Mutations in a nanobody designed against a Streptomyces DUF6197 family protein

An acidic surface poses a chemical problem: a binder must compensate for the water it strips from carboxylates while also fitting the nonpolar groups between them. The site on this Streptomyces DUF6197 family protein was such a surface, formed by helices and adjoining loops. All structures and binding changes described here were computed, and none was measured experimentally.

Target sequence: MNHTPQVLRDAASLINEHGLYTGEQFVGPDGSYDLVAAIYQAGARILPGAFRTDAAAAIAFIKGCKRAMDAIRAFYTTLQAAYPEAHDDDEVIDTVSVWAEKGDWGPDQQPPTTSEIIGRLLRAAEALETQDSTTLAA

Starting nanobody sequence: DVQLQESGGGLVQAGGSLRLSCAASGSLLSMTFNGWWRQAPGKEREFVARITSDDETELADSVKGRFTISIDSAENTLALQMNRLKPEDTAVYYCFAIRRRLYWGQGTQVTVSS

Predicted structure:
């Protein structure tokens, strides 16, 4: 059983424990995690070997997991002011990974720190839970 | 790694047109996104337009109806046709491409005089 706020919190814990990876694959040689990979493992509770070696296959796993995609899209919505609108899952996945590598767009922007990524995951989770409380109270 | 180089910027009077081009060292059709952003002095950067390999396009509201984005697959170039230019369009324009990583060029200056 999984809910988007908890998936985002679990992803933050995974990044805090294993470190952030920003290369072409989804898991680095040192066992660190791409942001999308952390969200996927938090949602799916498994991390296929393709995440180390075959980014196209990894993307197929990610797209096939509703819990993971819901959480990735929730994180993506916190970025939308700085990024073009993503129309499909591939665009959402790449936008989130690119943000974790480069930050907001532009030649003079600084990449987010691992602490900033963790903080944004936690704030996104909290915002969703606040929305739920407000909706239920109304 | 993909290298991107913009060209076609310059000075133009309001109401005029320019066509920006972006040459790429790798296949633009293999990218998830290809597009343009811009940044005016003292302002935050602004998304302008993007195109996918499936020819799906999106333009910022501020440029819809005036700008067109396209890929020339034979020349492997990304183009931005800018019509009915306004002084507010003055900025450095950057092309970008994304596949797992962000690639972007050095930018080309567009100045629109009133």
């Amino acid at each position: 059983m999984n809910h988007t706020p908890q998936v985002l919190r679990d992803a933050a814990s995974l990044i805090n424990e294993h470190g952030l990876y920003t290369g072409e694959q989804f898991v680095g040689p040192d066992g660190s995690y791409d942001l999308v990979a952390a969200i996927y493992q938090a949602g799916a509770r498994i991390l296929p070997g393709a995440f180390r070696t075959d980014a196209a296959a990894a993307i197929a796993f990610i797209k096939g997991c509703k819990r993971a995609m819901d959480a990735i899209r929730a994180f993506y919505t916190t970025l939308q002011a700085a990024y073009p609108e993503a129309h499909d899952d591939d665009e959402v996945i790449d936008t989130v990974s690119v943000w974790a590598e480069k930050g907001d767009w532009g030649p003079d922007q600084q990449p987010p720190t691992t602490s900033e990524i963790i903080g944004r995951l936690l704030r996104a989770a909290e915002a969703l839970e606040t929305q739920d409380s407000t909706t239920l109270a109304a | 790694d993909v290298q991107l180089q913009e060209s076609g910027g310059g000075l133009v009077q309001a109401g005029g047109s320019l066509r920006l081009s972006c040459a790429a060292s790798g296949s633009l059709l293999s990218m998830t996104f290809n597009g343009w952003w811009r940044q005016a002095p003292g302002k935050e950067r602004e998304f302008v337009a993007r195109i996918t390999s499936d020819d799906e396009t999106e333009l910022a509201d501020s440029v819809k109806g005036r700008f067109t984005i396209s890929i020339d697959s034979a020349e492997n170039t990304l183009a931005l046709q800018m019509n009915r230019l306004k002084p507010e369009d003055t900025a450095v324009y950057y092309c970008f491409a994304i596949r797992r990583r962000l690639y972007w060029g050095q930018g080309t200056q567009v100045t629109v005089s009133s």

Residues were numbered sequentially along each chain, not by an antibody scheme. All mutations were in the nanobody, and each step was compared with the template, the best design up to that point.

Step 1 was Ile98→Gln in CDR3, where isoleucine lay against the target's Asp94 and Trp105. The mutant was predicted to bind worse. Glutamine touched target Val98 instead, and nanobody Arg100 lost its salt bridge to Asp94. The longer side chain probably fitted this space poorly.

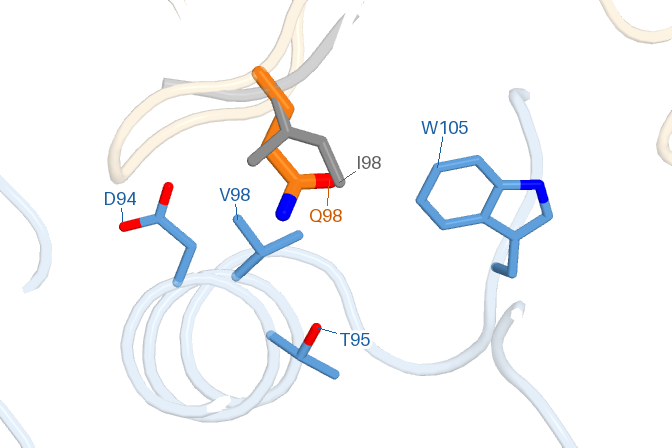
Ile98→Gln near target Asp94, Val98 and Trp105, with the old side chain gray, the new one orange and target residues blue. Here and below, any dashes link polar atoms that lie close in one sampled model; the text follows the consensus of the predictions, so the two can differ.

Step 2, Arg99→Glu, replaced a CDR3 residue that only grazed target Asp94. It was predicted to be severely damaging, and no reliable complex emerged. A new carboxylate beside the acidic helix may have been repelled.

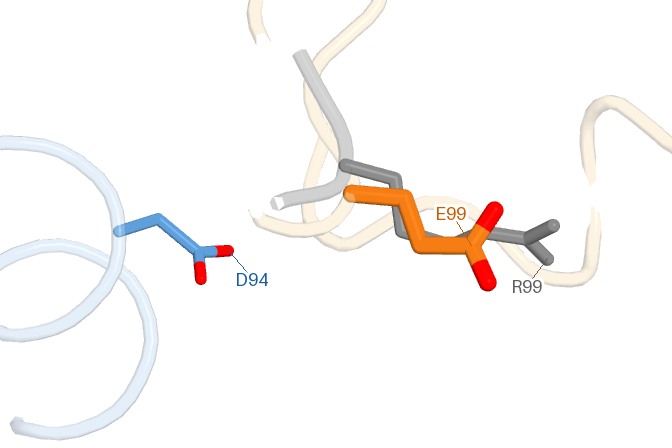
Arg99→Glu with target Asp94.

In step 3, Asp54→Lys altered a CDR2 residue with no consistent target contact. This was predicted to be advantageous, and the mutant became the template. Lysine formed a salt bridge with target Asp88, although nanobody Arg50 lost its bonds to His87 and Glu91. Turning a like charge into a complementary one probably accounted for the gain.

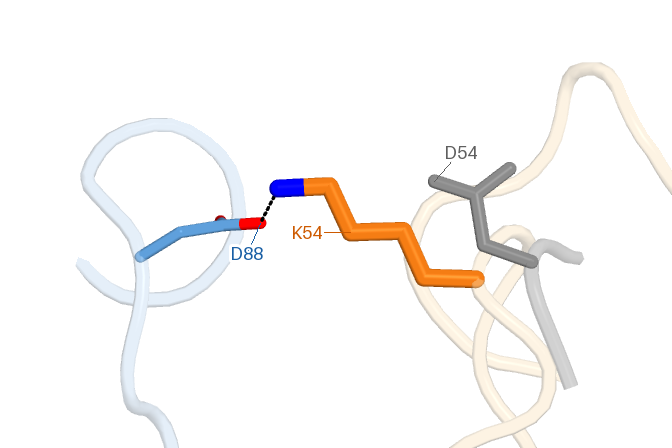
Asp54→Lys with target Asp88.

Step 4 was Thr32→Arg in CDR1. Threonine rested against target Glu91 and Asp94 and hydrogen-bonded to the latter. The mutation was expected to reduce affinity sharply. Arginine reached a salt bridge with target Asp90, but the hydrogen bond disappeared and nanobody Phe33 lost contact with Pro84 and Ala86. Its bulk seemed to outweigh its favorable charge.

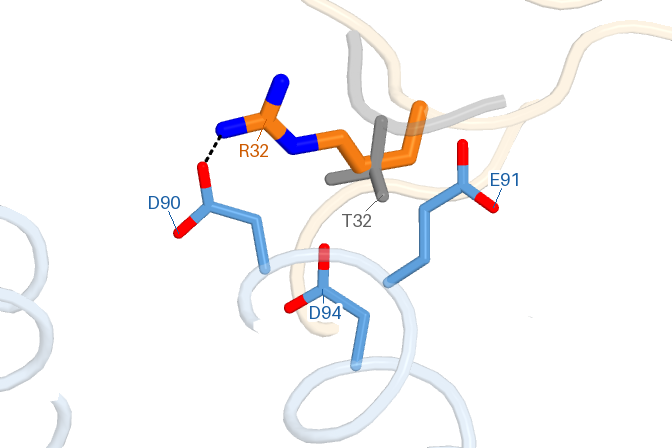
Thr32→Arg with target Asp90, Glu91 and Asp94.

In step 5, Arg101→Tyr replaced a CDR3 side chain that touched target Glu24 and paired with Glu101. Predicted binding was much worse. Tyrosine hydrogen-bonded to the backbone of target Gly23 and Glu24 and still touched Glu101, while nanobody Tyr103 lost its bond to Glu24. The large ring may have been a poor substitute for a direct polar bond to Glu101.

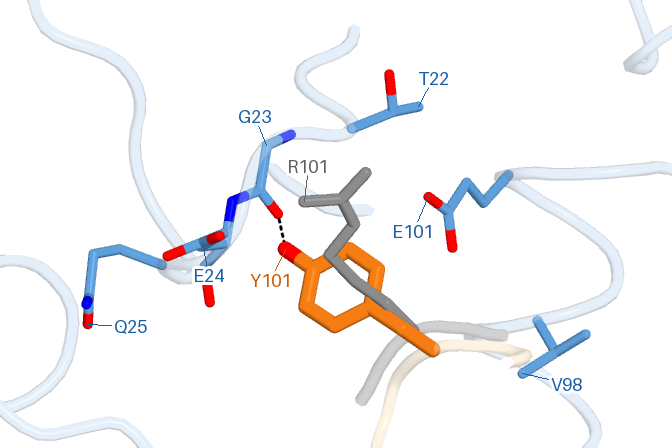
Arg101→Tyr with target Gly23, Glu24 and Glu101.

Step 6 combined Thr32→Ser, Arg100→Phe and Tyr103→Leu. Thr32 hydrogen-bonded to target Asp94, and Tyr103 to Glu24. Arg100 lay among target Phe26, Ala55 and Ile59, formed a salt bridge with Asp34, and hydrogen-bonded to Ser97 and the backbone of Glu24 and Gln25. The combination was predicted to be highly damaging and gave no dependable binding mode. Removing so much polar bonding was a plausible cause, but no single mutation could be blamed.

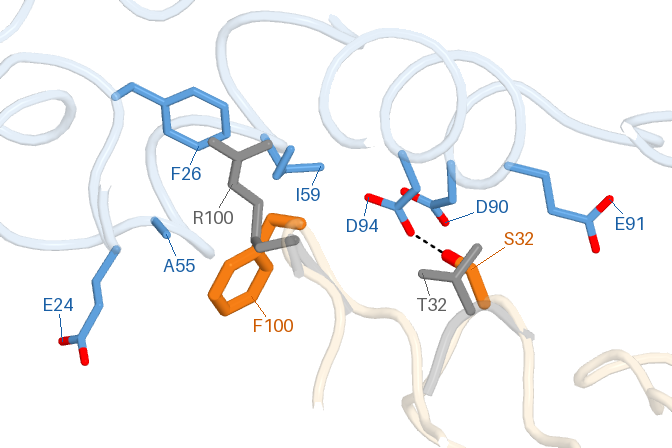
Arg100→Phe and Thr32→Ser with target Phe26, Ile59, Glu91 and Asp94.

Step 7 introduced Phe33→Ala, Arg100→Leu and Arg101→His. Phe33, in CDR1, covered target Pro84, Glu85, Ala86 and Glu91, while the arginines paired with Asp34 and Glu101, respectively. This design was expected to have reduced affinity. Ala33 made no lasting contact, Leu100 touched target Phe26 and Ile59 and bonded through its backbone to Asp94 and Ser97, and His101 hydrogen-bonded to Glu101. These contacts apparently did not make up for the lost ring and charges.

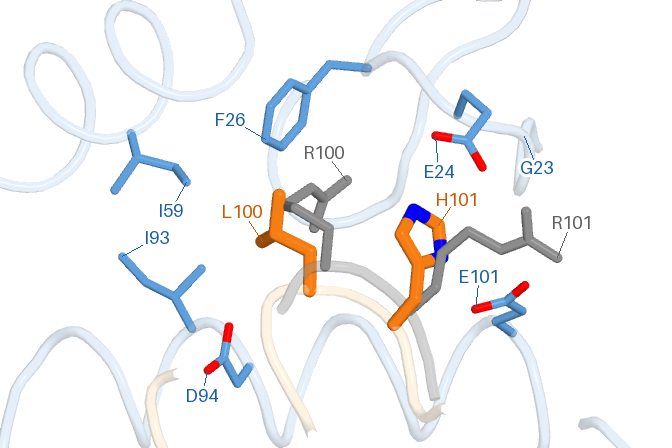
Arg100→Leu and Arg101→His with target Phe26, Ile59, Asp94 and Glu101.

Step 8 made Phe33→Ala alone, removing the ring from target residues Pro84 to Ala86 and Glu91. It was predicted to bind far worse. Alanine scarcely reached Glu91, suggesting that this template relied on the ring to fill the space. The contacts did not explain why the penalty exceeded that in step 7.

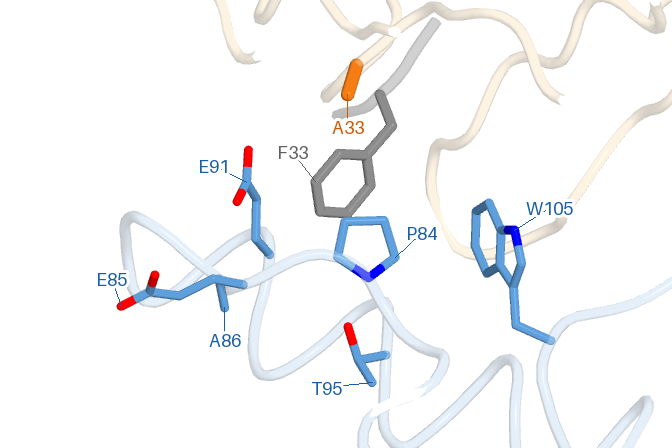
Phe33→Ala with target Pro84, Glu85, Ala86 and Glu91.

Step 9 comprised Phe33→Tyr, Arg50→Ile and Tyr103→Leu. Phe33 and the CDR2 residue Arg50 both touched target Pro84, Arg50 also bonded to the Glu85 backbone, and Tyr103 bonded to Glu24. A large loss of affinity was predicted. Tyr33 and Ile50 both contacted target Pro84 and Trp105, whereas Leu103 had no stable partner. The lost hydrogen bonds may have contributed, although the individual effects were not separable.

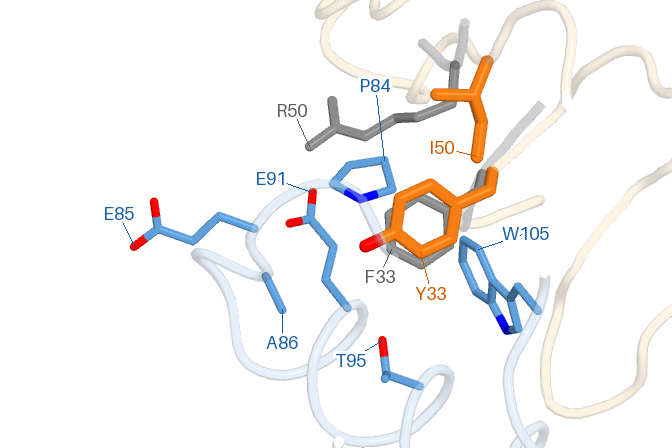
Phe33→Tyr and Arg50→Ile with target Pro84, Glu85, Glu91 and Trp105.

In step 10, Arg100→Gln replaced the residue that lay beside target Phe26 and paired with Asp34. The change was predicted to be tolerated, with no clear gain, and the template stayed. Glutamine kept the Phe26 contact, the bond to the Gln25 backbone and its own backbone bond to Asp94. Nanobody Arg99 acquired a salt bridge with target Asp90, perhaps offsetting the one lost.

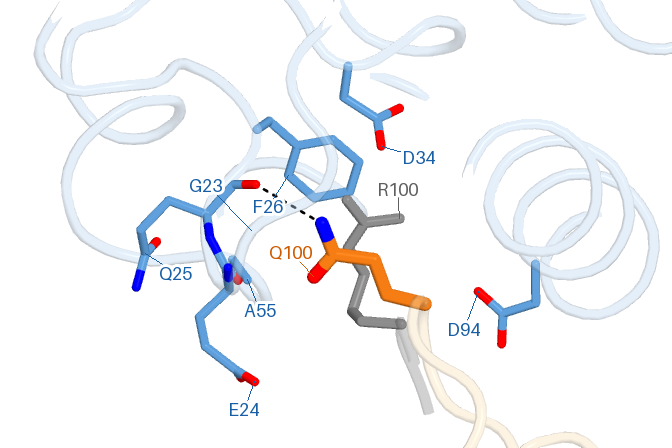
Arg100→Gln with target Gln25, Phe26, Asp34 and Asp94.

Step 11, Thr32→Lys, replaced the threonine that sat against target Glu91 and bonded to Asp94. It was expected to reduce affinity greatly, and the complex could not be modelled with confidence. As with arginine, a long cation probably could not occupy this close-fitting position.

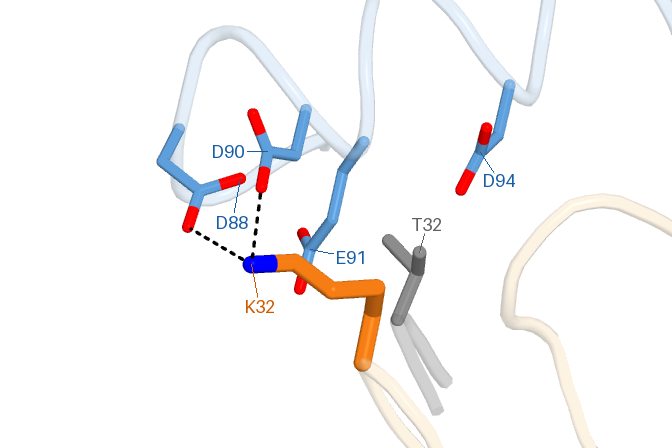
Thr32→Lys with target Asp90, Glu91 and Asp94.

Step 12 was Ile98→Ser, at the residue adjoining target Asp94 and Trp105. The mutant was predicted to bind better and became the template. Serine retained the Trp105 contact and hydrogen-bonded to Asp94, which also gained a bond from the backbone of nanobody Arg99 and a contact with Phe33. Unlike glutamine, the short side chain seemed to place its polar group where the carboxylate could use it.

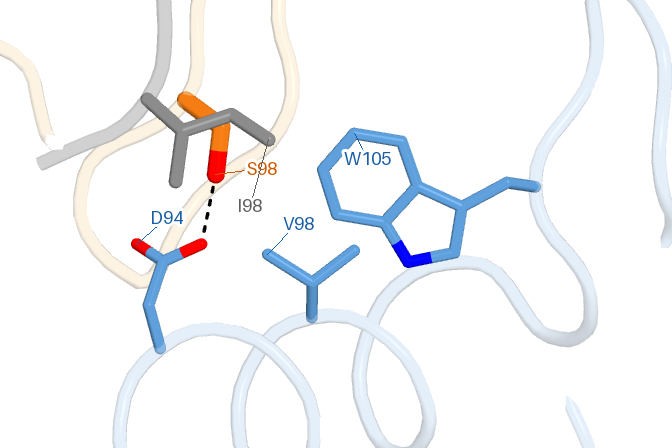
Ile98→Ser with target Asp94, Val98 and Trp105.

Step 13 combined Phe33→Ala, Glu56→Ile and Arg100→Leu. Phe33 now touched target Pro84, Glu91, Asp94 and Trp105, Glu56 in CDR2 lay near the like-charged Glu91, and Arg100 paired with Asp34. Predicted affinity was about the same, and the set was not kept. Ala33 lost steady contact, Ile56 met target His87, and Leu100 lay against Phe26 and Ile59. New salt bridges from nanobody Arg50 to Glu91 and Lys54 to Asp90 may have compensated for the missing ring.

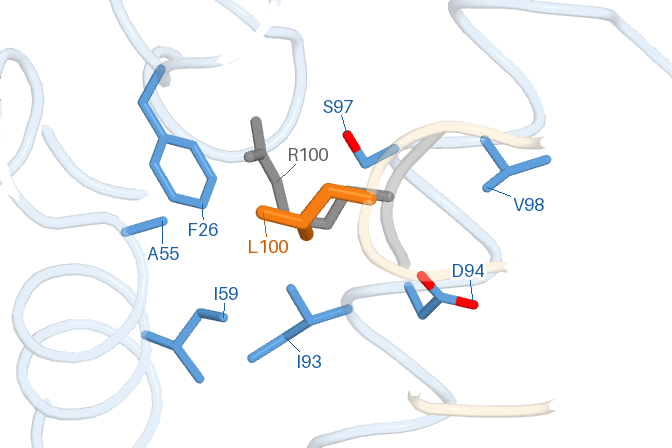
Arg100→Leu with target Phe26, Ile59, Asp94 and Ser97.

Step 14 made Glu56→Ile alone, removing the carboxylate near target Glu91. It was predicted to be neutral and left the template unchanged. Isoleucine found no consistent partner, and the repulsion it relieved was probably weak.

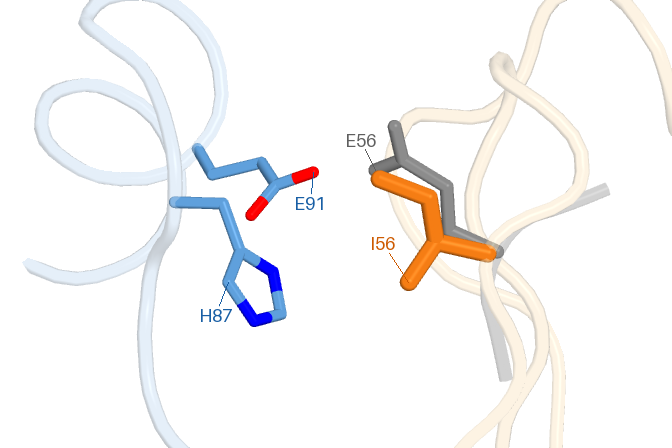
Glu56→Ile with target His87 and Glu91.

Step 15 introduced Glu58→Leu, Arg99→Asn and Arg101→His. Glu58, in CDR2, bonded to the backbone of target Glu85 but lay close to its negative charge. Arg99 bonded through its backbone to Asp94, and Arg101 touched Gly23 and paired with Glu101. The set was expected to enhance affinity and was carried forward. Leu58 rested against target Tyr83 and Glu85, Asn99 kept the backbone bond, and His101 hydrogen-bonded to Glu101 and the Gly23 backbone. Exchanging repulsion for nonpolar contact may have helped, but none of these mutations was tested alone.

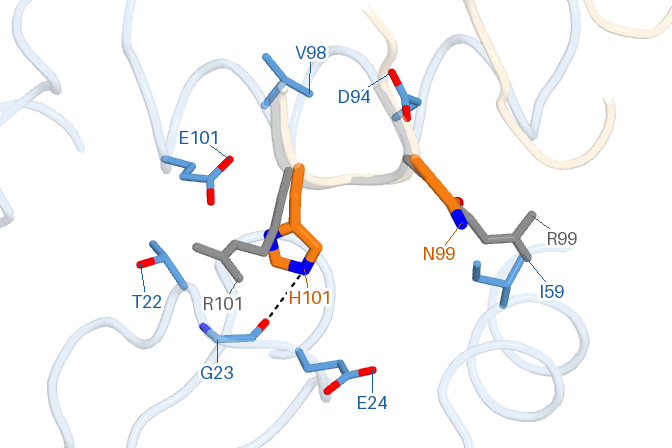
Arg101→His and Arg99→Asn with target Gly23, Asp94 and Glu101.

The best design thus carried Asp54→Lys, Glu58→Leu, Ile98→Ser, Arg99→Asn and Arg101→His. It was predicted to bind far better than the starting nanobody, with a confidently modelled interface.

Final nanobody sequence: DVQLQESGGGLVQAGGSLRLSCAASGSLLSMTFNGWWRQAPGKEREFVARITSKDETLLADSVKGRFTISIDSAENTLALQMNRLKPEDTAVYYCFASNRHLYWGQGTQVTVSS

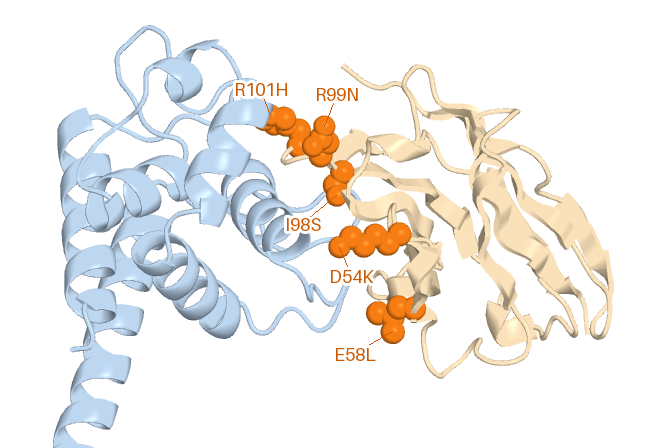
The final complex, with the target pale blue, the nanobody pale orange and side chains that differ from the start as orange spheres.

Overall, the predictions favored short hydroxyl side chains at nanobody positions 32 and 98, bonding to target Asp94, and a cation at 54, facing Asp88. They generally favored phenylalanine at 33 against Pro84 and Glu91, although one combination tolerated its loss. Position 100 needed to fill the space beside target Phe26, but glutamine served about as well as arginine. Leu58, Asn99 and His101 were favored as a group. The best model also retained Arg50 against the target's Pro84–Glu85 backbone, with Trp37, Phe96, Leu102 and Trp104 around the loop from Trp105 to Pro107. The predictions argued against long cations at 32, glutamine at 98, an acid at 99 and tyrosine at 101. Even on this acidic surface, added positive charge appeared useful only where the side chain had room.